Minibinder designs against 8-oxo-dGTP diphosphatase from Actinomycetes

Target sequence: MPEERGQYLAGAFAFVFDQSGRFLLLEERADRRKYMFDLPGGTLQPFEEPIAGLRREVREETGIEIGSVSPLCHLKYDVHDSGQPILVAFYVAQAVSSSVQLSTEHAGHRWITREEYDTNQYTVSLANEETRRLLDTYPHSDFILQ

Starting binder sequence: MDLEEFFKAYFKEKGDFDEEELEFAFPFFKEQFESIKKDVEEKGLDLTEEQYKELVDFALKFISANVLKNN

Structure prediction before any mutation:
């Protein structure tokens, strides 16, 4: 069980789209058994607003500035590596630029289409059936006009 | 406690949301909380009622920030 005093961590992650309707996956450095990937994002700092934390984490991980960000799309409960419970917020966002400057936290990156995501067995950390359905509700083109 | 009553009480304390606005927003919250409960069950966890209330309160902070910004 996580900490008994209800100390929840918070995280924010996004499907970050480029101008062509591809979204960004980051390749984990962990042992690679198949396609182990992350969405851009991370754990929020204390008192940090979710979208502000999302912008910070994306910039730190990838050098990308995001422009428009959707309303909250989905909340997921998980258990962080620390053993603490975490609520993870998912968003859809538009990148201002698709030029990636990876931090040392990740081994690579890919801009993929929805079709590539559906036809390849990408294992995305923290994602589940509900987060995959966000791509149906928020088609990539809907956020380009922001 | 009824989840809808808890939701409405939480937002009644925060500001001037009328009943119609809360009834419009509640389906999204209900969907999110049902998904969170499924996540808890899939982890094999058995939260106490107090732990669920803490989880609901924390989730509402995420939702209230997004509801207010969209209106």
């Amino acid at each position: 069980m996580p900490e008994e005093r209800g100390q929840y961590l918070a995280g924010a992650f996004a499907f970050v789209f480029d101008q062509s309707g591809r979204f960004l996956l980051l390749e984990e450095r962990a042992d690679r058994r198949k396609y182990m990937f992350d969405l851009p994002g991370g754990t929020l700092q204390p008192f940090e607003e979710p979208i502000a934390g999302l912008r910070r984490e994306v910039r730190e991980e990838t050098g990308i500035e995001i422009g428009s960000v959707s309303p909250l799309c989905h909340l997921k409960y998980d258990v962080h590596d620390s053993g603490q419970p975490i609520l993870v917020a998912f968003y859809v966002a538009q990148a201002v630029s698709s030029s990636v400057q990876l931090s040392t936290e990740h081994a690579g990156h890919r801009w993929i289409t929805r079709e590539e995501y559906d036809t390849n067995q990408y294992t995305v950390s923290l994602a589940n059936e509900e987060t995959r359905r966000l791509l149906d509700t928020y088609p990539h083109s809907d956020f380009i006009l922001q | 406690m009824d989840l809808e009553e808890f939701f409405k009480a939480y937002f009644k304390e925060k500001g001037d949301f009328d009943e119609e606005e809360l009834e419009f927003a509640f389906p999204f919250f209900k969907e999110q909380f049902e998904s969170i409960k499924k996540d808890v069950e899939e982890k094999g966890l058995d939260l106490t009622e107090e732990q669920y209330k803490e989880l609901v309160d924390f989730a509402l902070k995420f939702i209230s920030a997004n509801v207010l910004k969209n209106n």

Every structure and binding effect described here was predicted by computation, and none was measured.

1. The first design changed E to L at position 31, in the binder's second helix. E31 had formed a salt bridge with target R133 while lying near the like-charged target E130. The mutant was predicted to engage the target about as tightly as the starting binder, which remained the baseline. L31 made no steady contact, and binder N66 lost its hydrogen bond to the backbone of target L72. Removing the charge may have cancelled an attraction and a repulsion together.

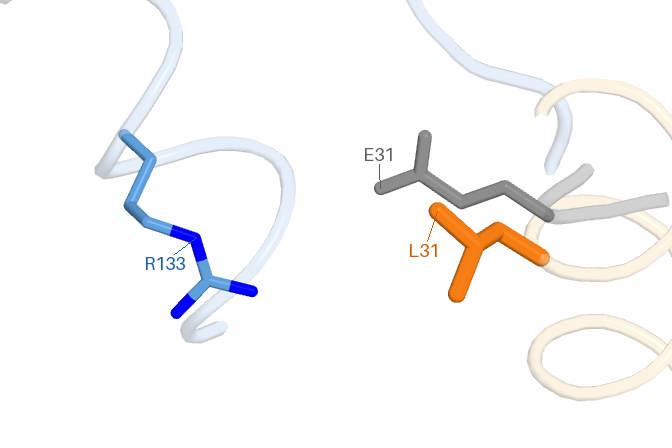
E to L at position 31 beside target R133, with the old side chain gray, the new one orange and target residues blue. Only one of the repeated predictions is pictured each time, with dashes for its possible hydrogen bonds; the discussion ignores those that don't recur across predictions.

2. Two mutations were made in the third helix, E to D at position 54 and D to A at position 57. E54 had only grazed target Y8, and D57 had no steady contact. The modelled interface became stronger, and this design became the baseline. The new residues touched no more than the old ones, while binder E31 lost its salt bridge and binder I63 its packing on target L75, so the contacts did not explain the gain.

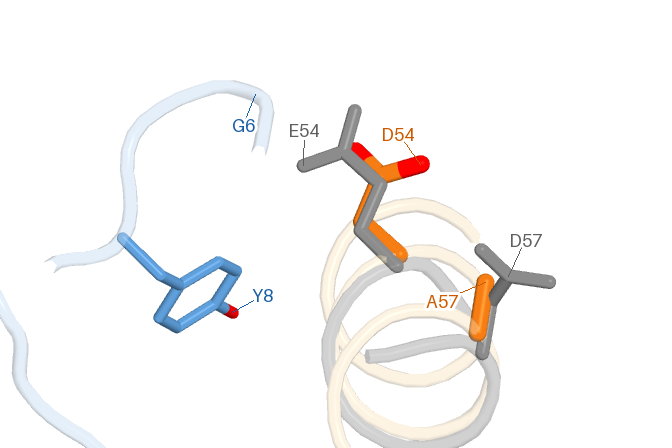
E to D at position 54 and D to A at position 57, with target G6 and Y8.

3. This design changed F to L at position 58, where the third helix had packed against target Y8, L9, A10 and L87. In silico, affinity improved over the baseline, and the mutation was kept. L58 retained all of these but L9. Binder D54 now packed on target Y8, and binder K43 on target Y77 and V79. The smaller hydrophobic side chain may have let the neighboring residues settle closer.

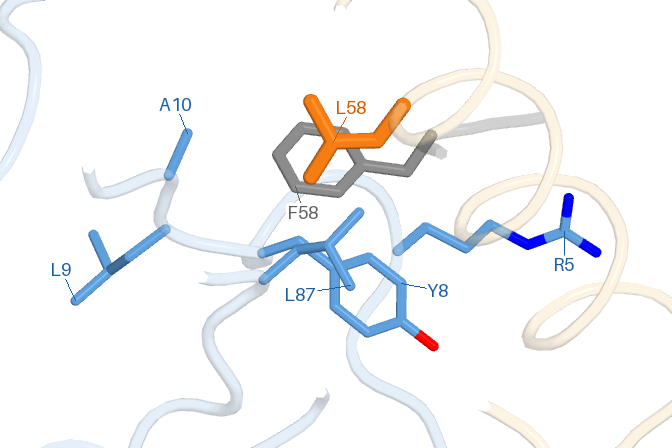
F to L at position 58, with target R5, Y8, L9, A10 and L87.

4. F to R at position 28 was paired with I to L at position 63. F28, in the second helix, had rested on target L72 and C73, while I63, in the third, just brushed L72. The model suggested lower affinity than before, and both mutations were dropped. R28 only grazed target Y138, and L63 had no steady partner. Replacing a ring on a hydrophobic patch with a charged side chain was the likelier cause, though neither mutation was tested alone.

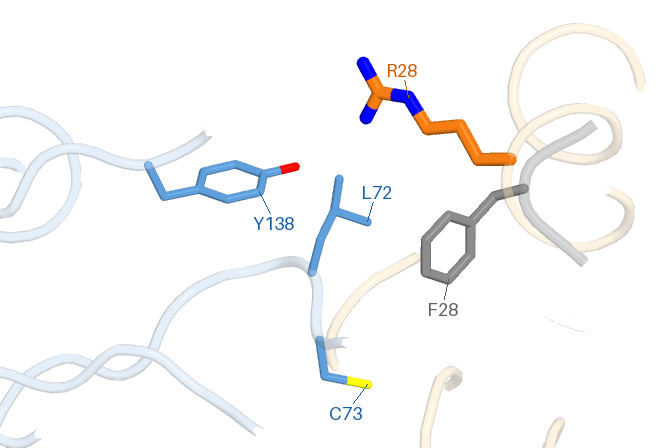
F to R at position 28, with target L72, C73 and Y138.

5. The mutations were L to Y at position 47, in the loop before the third helix, and A to V at position 59, within that helix. L47 had lightly touched target Y8 and Y77, and A59 target L75 and L87. Relative to the baseline, this design was predicted to bind far worse and was discarded. Y47 hydrogen-bonded to Y77, and V59 remained marginal. However, binder Q51 and D54 lost their interactions with Y8, and binder L55 its packing on Y77. Extra bulk at either position may have displaced the start of the helix.

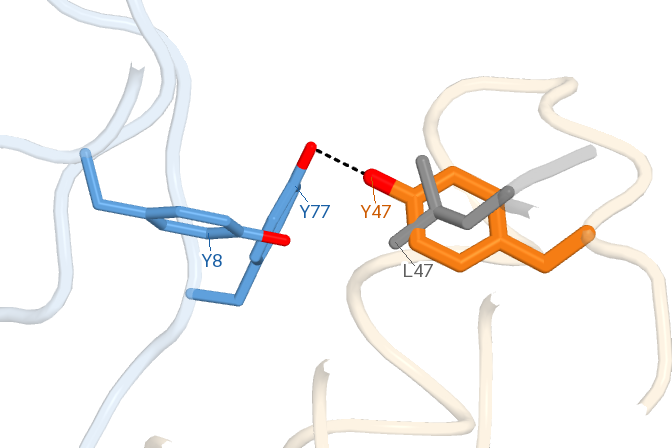
L to Y at position 47, with target Y8 and Y77.

6. In the same loop, L to V at position 45 altered a residue that had packed on target Y77. In a word, the predicted effect was neutral, and the baseline stood. The shorter V45 scarcely reached Y77, and binder K43 lost contact with target V79. Close packing at this spot apparently contributed little.

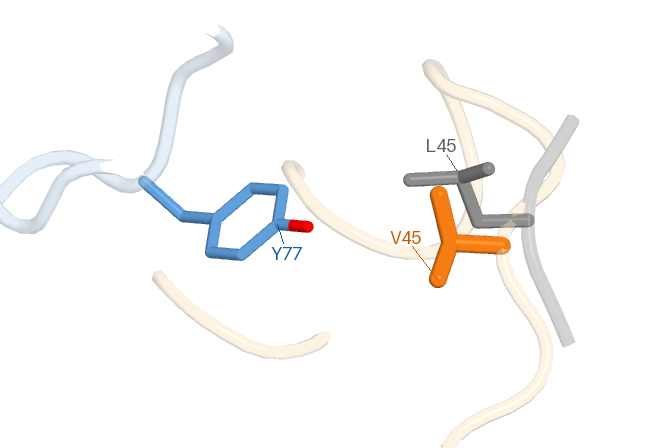
L to V at position 45, with target Y77.

7. This design changed N to S at position 66, late in the third helix. N66 had packed on target P71 and L72 and hydrogen-bonded to the L72 backbone. The binder bearing S66 was predicted to engage the target more tightly and became the baseline. Serine kept the hydrogen bond and the packing on L72 but no longer touched P71. A smaller polar group probably made the same bond with less crowding.

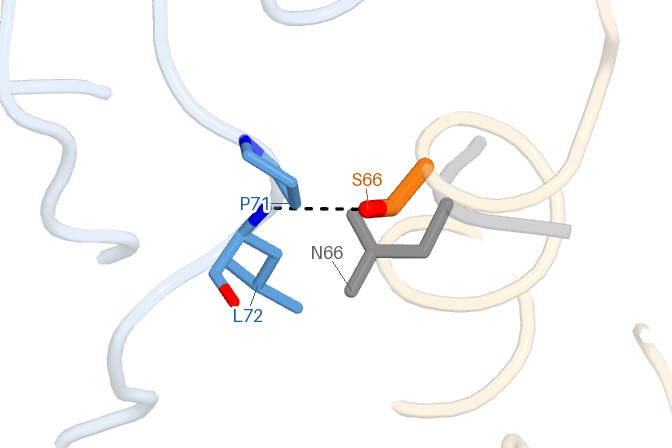
N to S at position 66, with target P71 and L72.

8. D to E at position 39 came with I to M at position 63. D39, in the second helix, had packed on target Y77 and hydrogen-bonded to its backbone, while I63 grazed target L72. The computed interface became weaker, so neither mutation was kept. E39 held the hydrogen bond but packed on target K76 instead, and M63 still only grazed L72. Binder I36 and K61 even gained contacts, leaving the decline without a clear explanation.

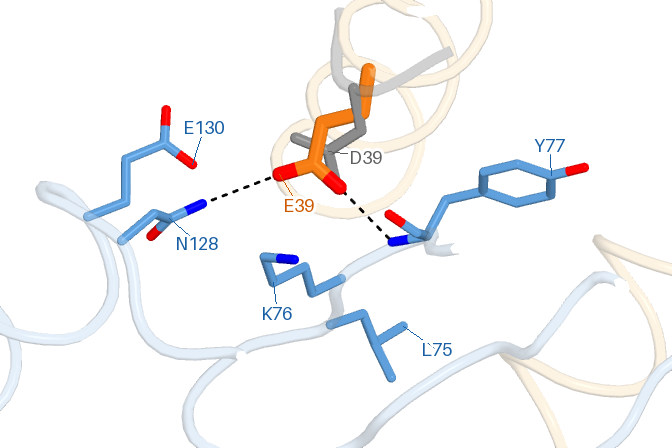
D to E at position 39, with target L75, K76, Y77, N128 and E130.

9. Next came L to M at position 58 and K to A at position 61, both in the third helix. L58 had packed on target A10 and L87, and K61 had brushed target P2. In silico, affinity declined sharply relative to the baseline, and the design was set aside. The model could not place this binder reliably, so there were no new contacts to interpret. Flexible methionine may have fitted less well than branched leucine, or the lysine may have mattered more than its light contact implied.

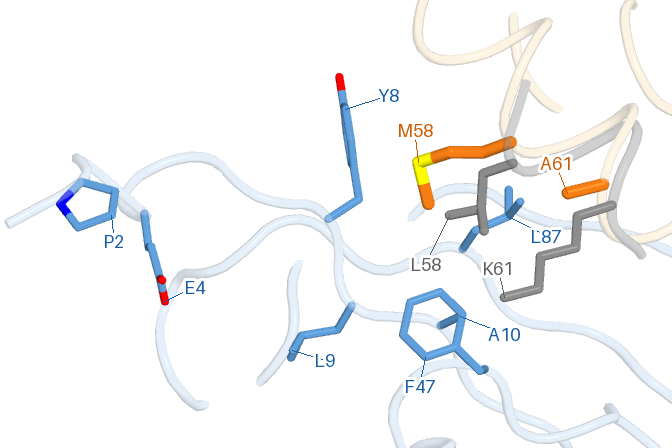
L to M at position 58 and K to A at position 61, with target residues including P2, A10 and L87.

10. This design changed L to N at position 47, the loop residue lightly touching target Y8 and Y77. The model suggested that affinity ended up lower, and leucine was retained. N47 made the same faint contacts, but binder F28 came off target C73 and binder K43 off target V79. Since tyrosine had also appeared in a poorer design, leucine's size and nonpolar character may have helped to shape the loop.

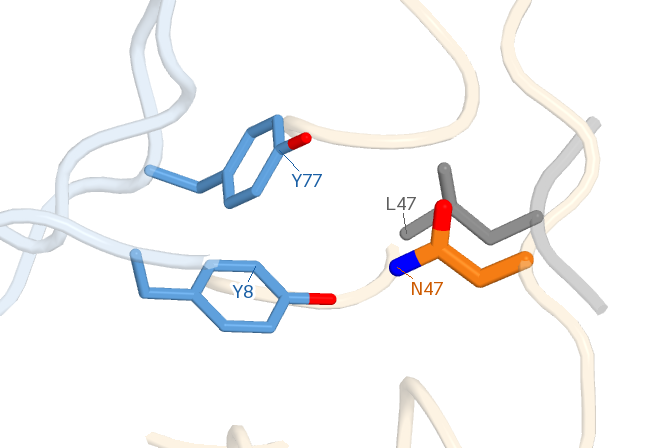
L to N at position 47, with target Y8 and Y77.

11. D to E at position 54 and L to F at position 58 restored two starting residues. D54 had packed on target Y8, and L58 on target A10 and L87. Predicted binding was worse than for the baseline, which stayed in place. F58 reached further, adding target R5, Y8 and L9, but E54 only skimmed target Q7 and Y8. Binder Q51 lost its backbone hydrogen bond with Y8, and binder K43 its packing on target Y77 and V79. As in design 3, the larger ring seemed to make its contacts at its neighbors' expense.

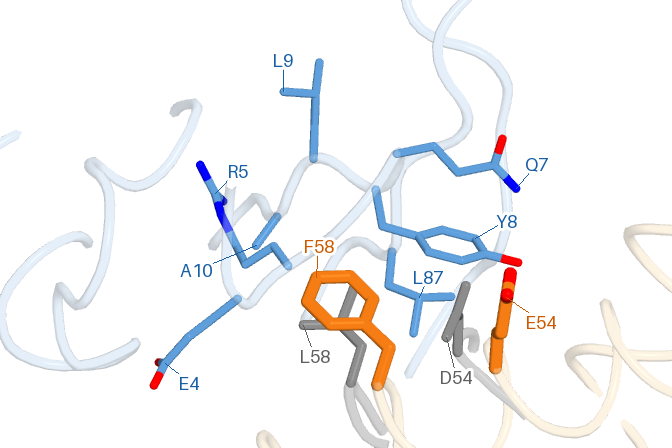
D to E at position 54 and L to F at position 58, with target residues including R5, Q7, Y8, L9, A10 and L87.

12. The mutations were K to I at position 61 and F to Y at position 62. K61 had grazed target P2, whereas F62 sat in a hydrophobic pocket formed by target A10, L44, P50, L75, L87 and A89. The prediction, in brief, was much worse, and the design was dropped. No trustworthy binding arrangement emerged. Burying a hydroxyl in that pocket could have been costly, although the mutation at 61 could not be excluded as the cause.

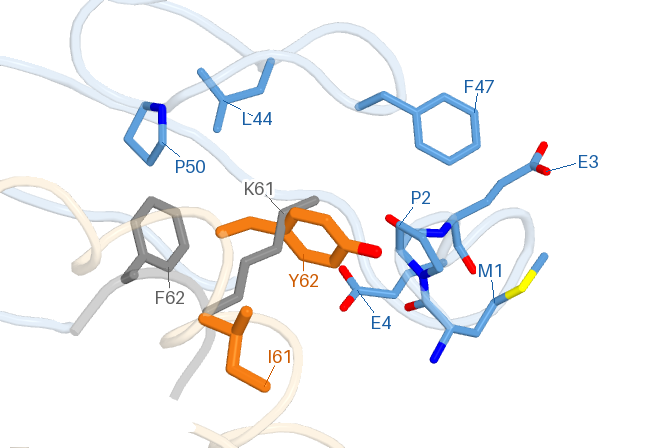
K to I at position 61 and F to Y at position 62, laid onto the baseline's pose, with target residues including P2, L44, F47 and P50.

13. This design combined K to V at position 43 with F to I at position 62. K43, in the second helix, had packed on target Y77, D78 and V79 and formed a salt bridge with D78, while F62 occupied the pocket. The mutant was predicted to engage the target far less tightly and was not kept. V43 lost the bridge and only brushed Y77 and V79. I62 touched target L72, L75 and L87 but missed the rest of the pocket, and binder S66 switched its hydrogen bond from L72 to target Y91. Both the lost bridge and the underfilled pocket could have contributed.

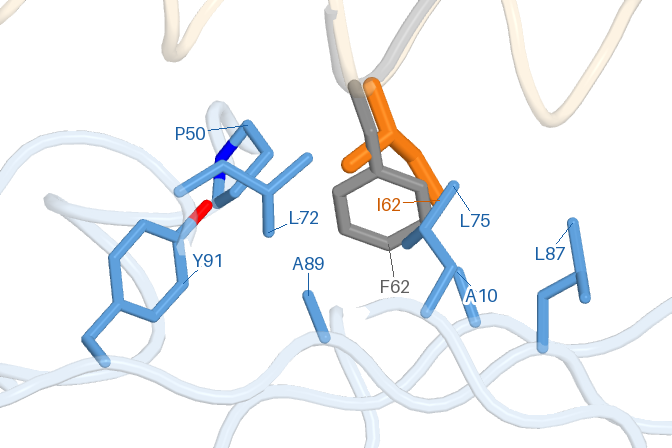
F to I at position 62, with target A10, P50, L72, L75, L87, A89 and Y91.

14. Q to A at position 32 accompanied F to L at position 62, the pocket residue. Q32, in the second helix, had packed on target H74 and L75 and hydrogen-bonded to H74 and the L75 backbone. The modelled interface became much weaker, and the baseline stood. A32 kept only the packing on L75, L62 reached just target P50, L75 and L87, and binder S66 lost its bond to target L72. New interactions, including those of binder S35 and K38 with target E130, apparently could not make up for these losses.

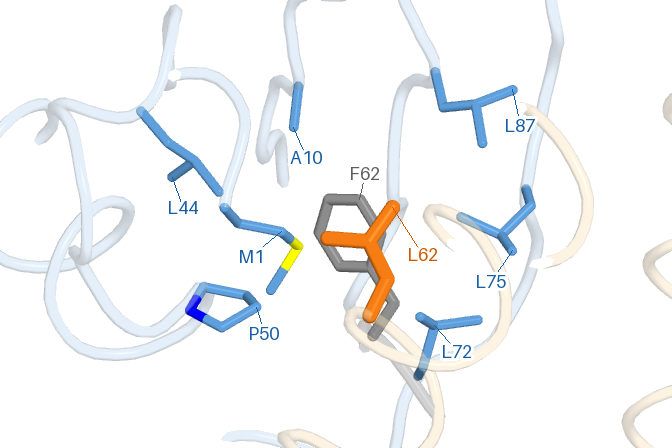
F to L at position 62, with target residues including A10, L44, P50, L75 and L87.

15. This design changed F to M at position 11, in the first helix, and N to F at position 70, at the end of the third. Neither old residue had a steady contact with the target. In silico, affinity improved, and both mutations entered the baseline. M11 stayed out of the interface, while F70 packed on target I51, S70, P71 and F143. Covering this largely hydrophobic patch plausibly drove the gain, though the two mutations were not separated.

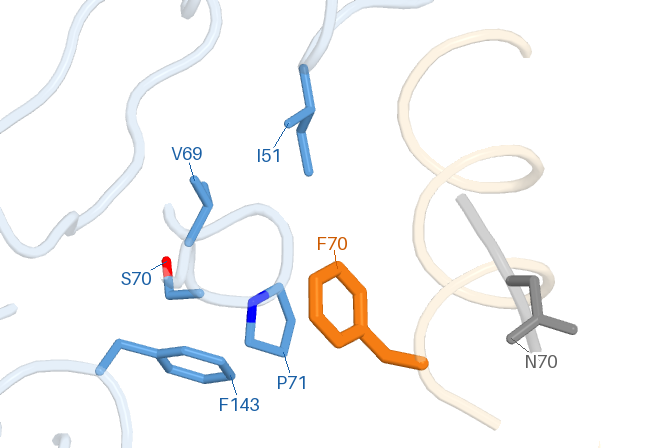
N to F at position 70, with the old binder laid onto the new pose beside target I51, V69, S70, P71 and F143.

16. The single mutation was K to H at position 43. In this baseline, K43 had packed on target D78 and formed a salt bridge with it. The model suggested that affinity stayed about where it was, so lysine remained. H43 hydrogen-bonded to D78 and packed on it and on target Y77 and V79. The hydrogen bond and broader packing seemed to offset the lost charge pair.

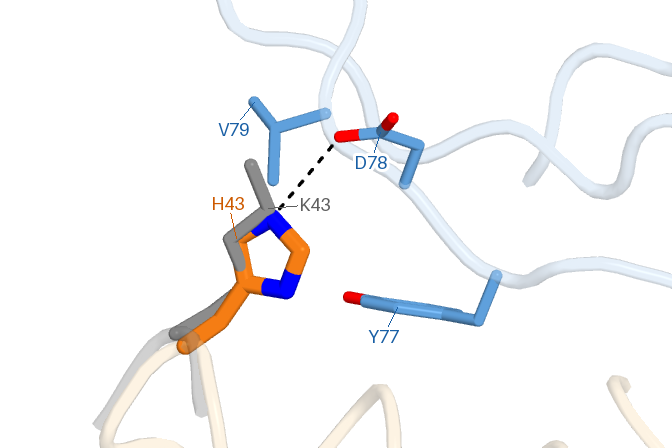
K to H at position 43, with target Y77, D78 and V79.

17. F to V at position 7 was paired with K to Q at position 61. F7, in the first helix, had no steady target contact, and K61 had packed on target E3. Relative to the baseline, the design was predicted to bind worse and was discarded. V7 made no steady contact either, and Q61 hydrogen-bonded to the E3 backbone. Binder F28 lost target C73, and binder F70 lost target I51. Shrinking F7 may have loosened the binder's own fold, or removing a positive charge near E3 may have hurt.

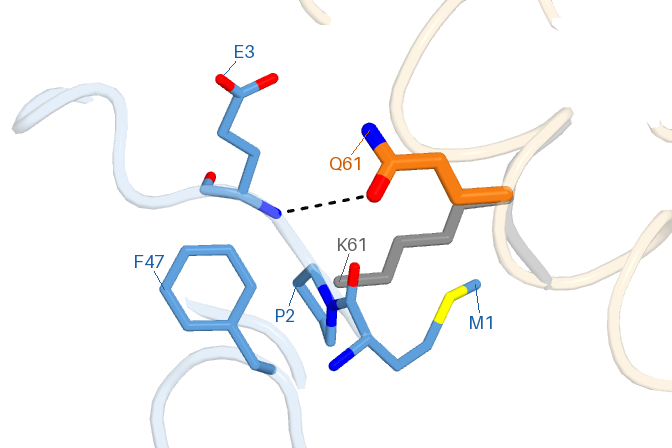
K to Q at position 61, with target M1, P2, E3 and F47.

18. K to H at position 43 was tried again, now with S to A at position 64 in the third helix. K43 had formed its salt bridge with target D78, and S64 had no steady contact. The predicted effect was, in a word, neutral, and the baseline was unchanged. H43 repeated its interactions from design 16, and A64 stayed clear of the target, suggesting that serine and alanine served equally well there.

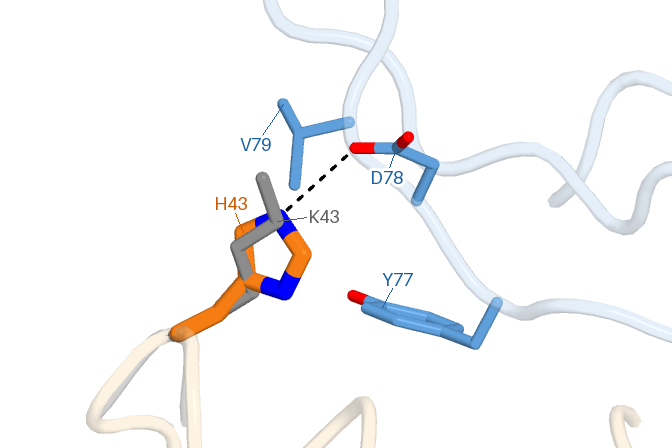
K to H at position 43, with target Y77, D78 and V79.

The best binder was design 15, which had a confidently modelled interface and was predicted to bind far better than the start. It carried F to M at position 11, E to D at 54, D to A at 57, F to L at 58, N to S at 66 and N to F at 70.

Final binder sequence: MDLEEFFKAYMKEKGDFDEEELEFAFPFFKEQFESIKKDVEEKGLDLTEEQYKDLVALALKFISASVLKFN

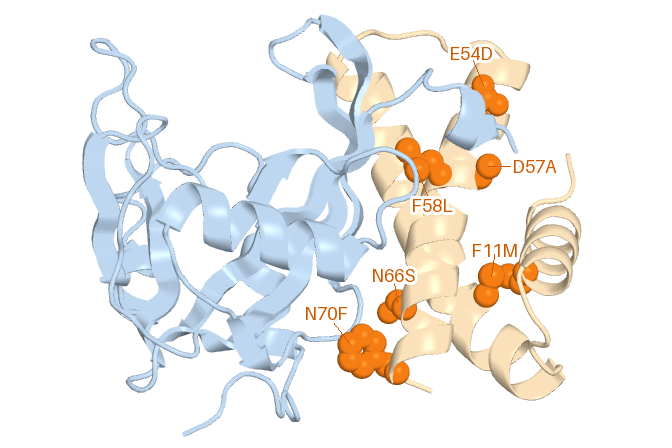
The whole final complex, with the target pale blue, the binder pale orange and side chains that differ from the start as orange spheres.

Overall, the predictions favored closely fitted hydrophobic side chains along the binder's third helix. F62 filled the pocket lined by target A10, L44, P50, L75, L87 and A89, and every design replacing it fared far worse, though each carried a second mutation. Nearby, leucine suited position 58 better than phenylalanine, and binder D54 and L55 packed on target Y8. Further along, the predictions favored a small hydrogen-bonding residue at 66, facing the backbone of target L72, and probably an aromatic ring at 70, over target I51, P71 and F143.

On the second helix, the favored binder kept F28 on target L72 and C73, I36 on target L75 and L87, and polar Q32 and D39 bonded to the target strand from H74 to Y77. Position 43 accepted lysine or histidine as a partner for target D78, while positions 31 and 45 tolerated the mutations tried. The predictions argued against asparagine at 47 and, on the weaker evidence of paired mutations, against a charge at 28, added bulk at 47 or 59, removal of Q32 or K61, and a smaller or more polar side chain at 62.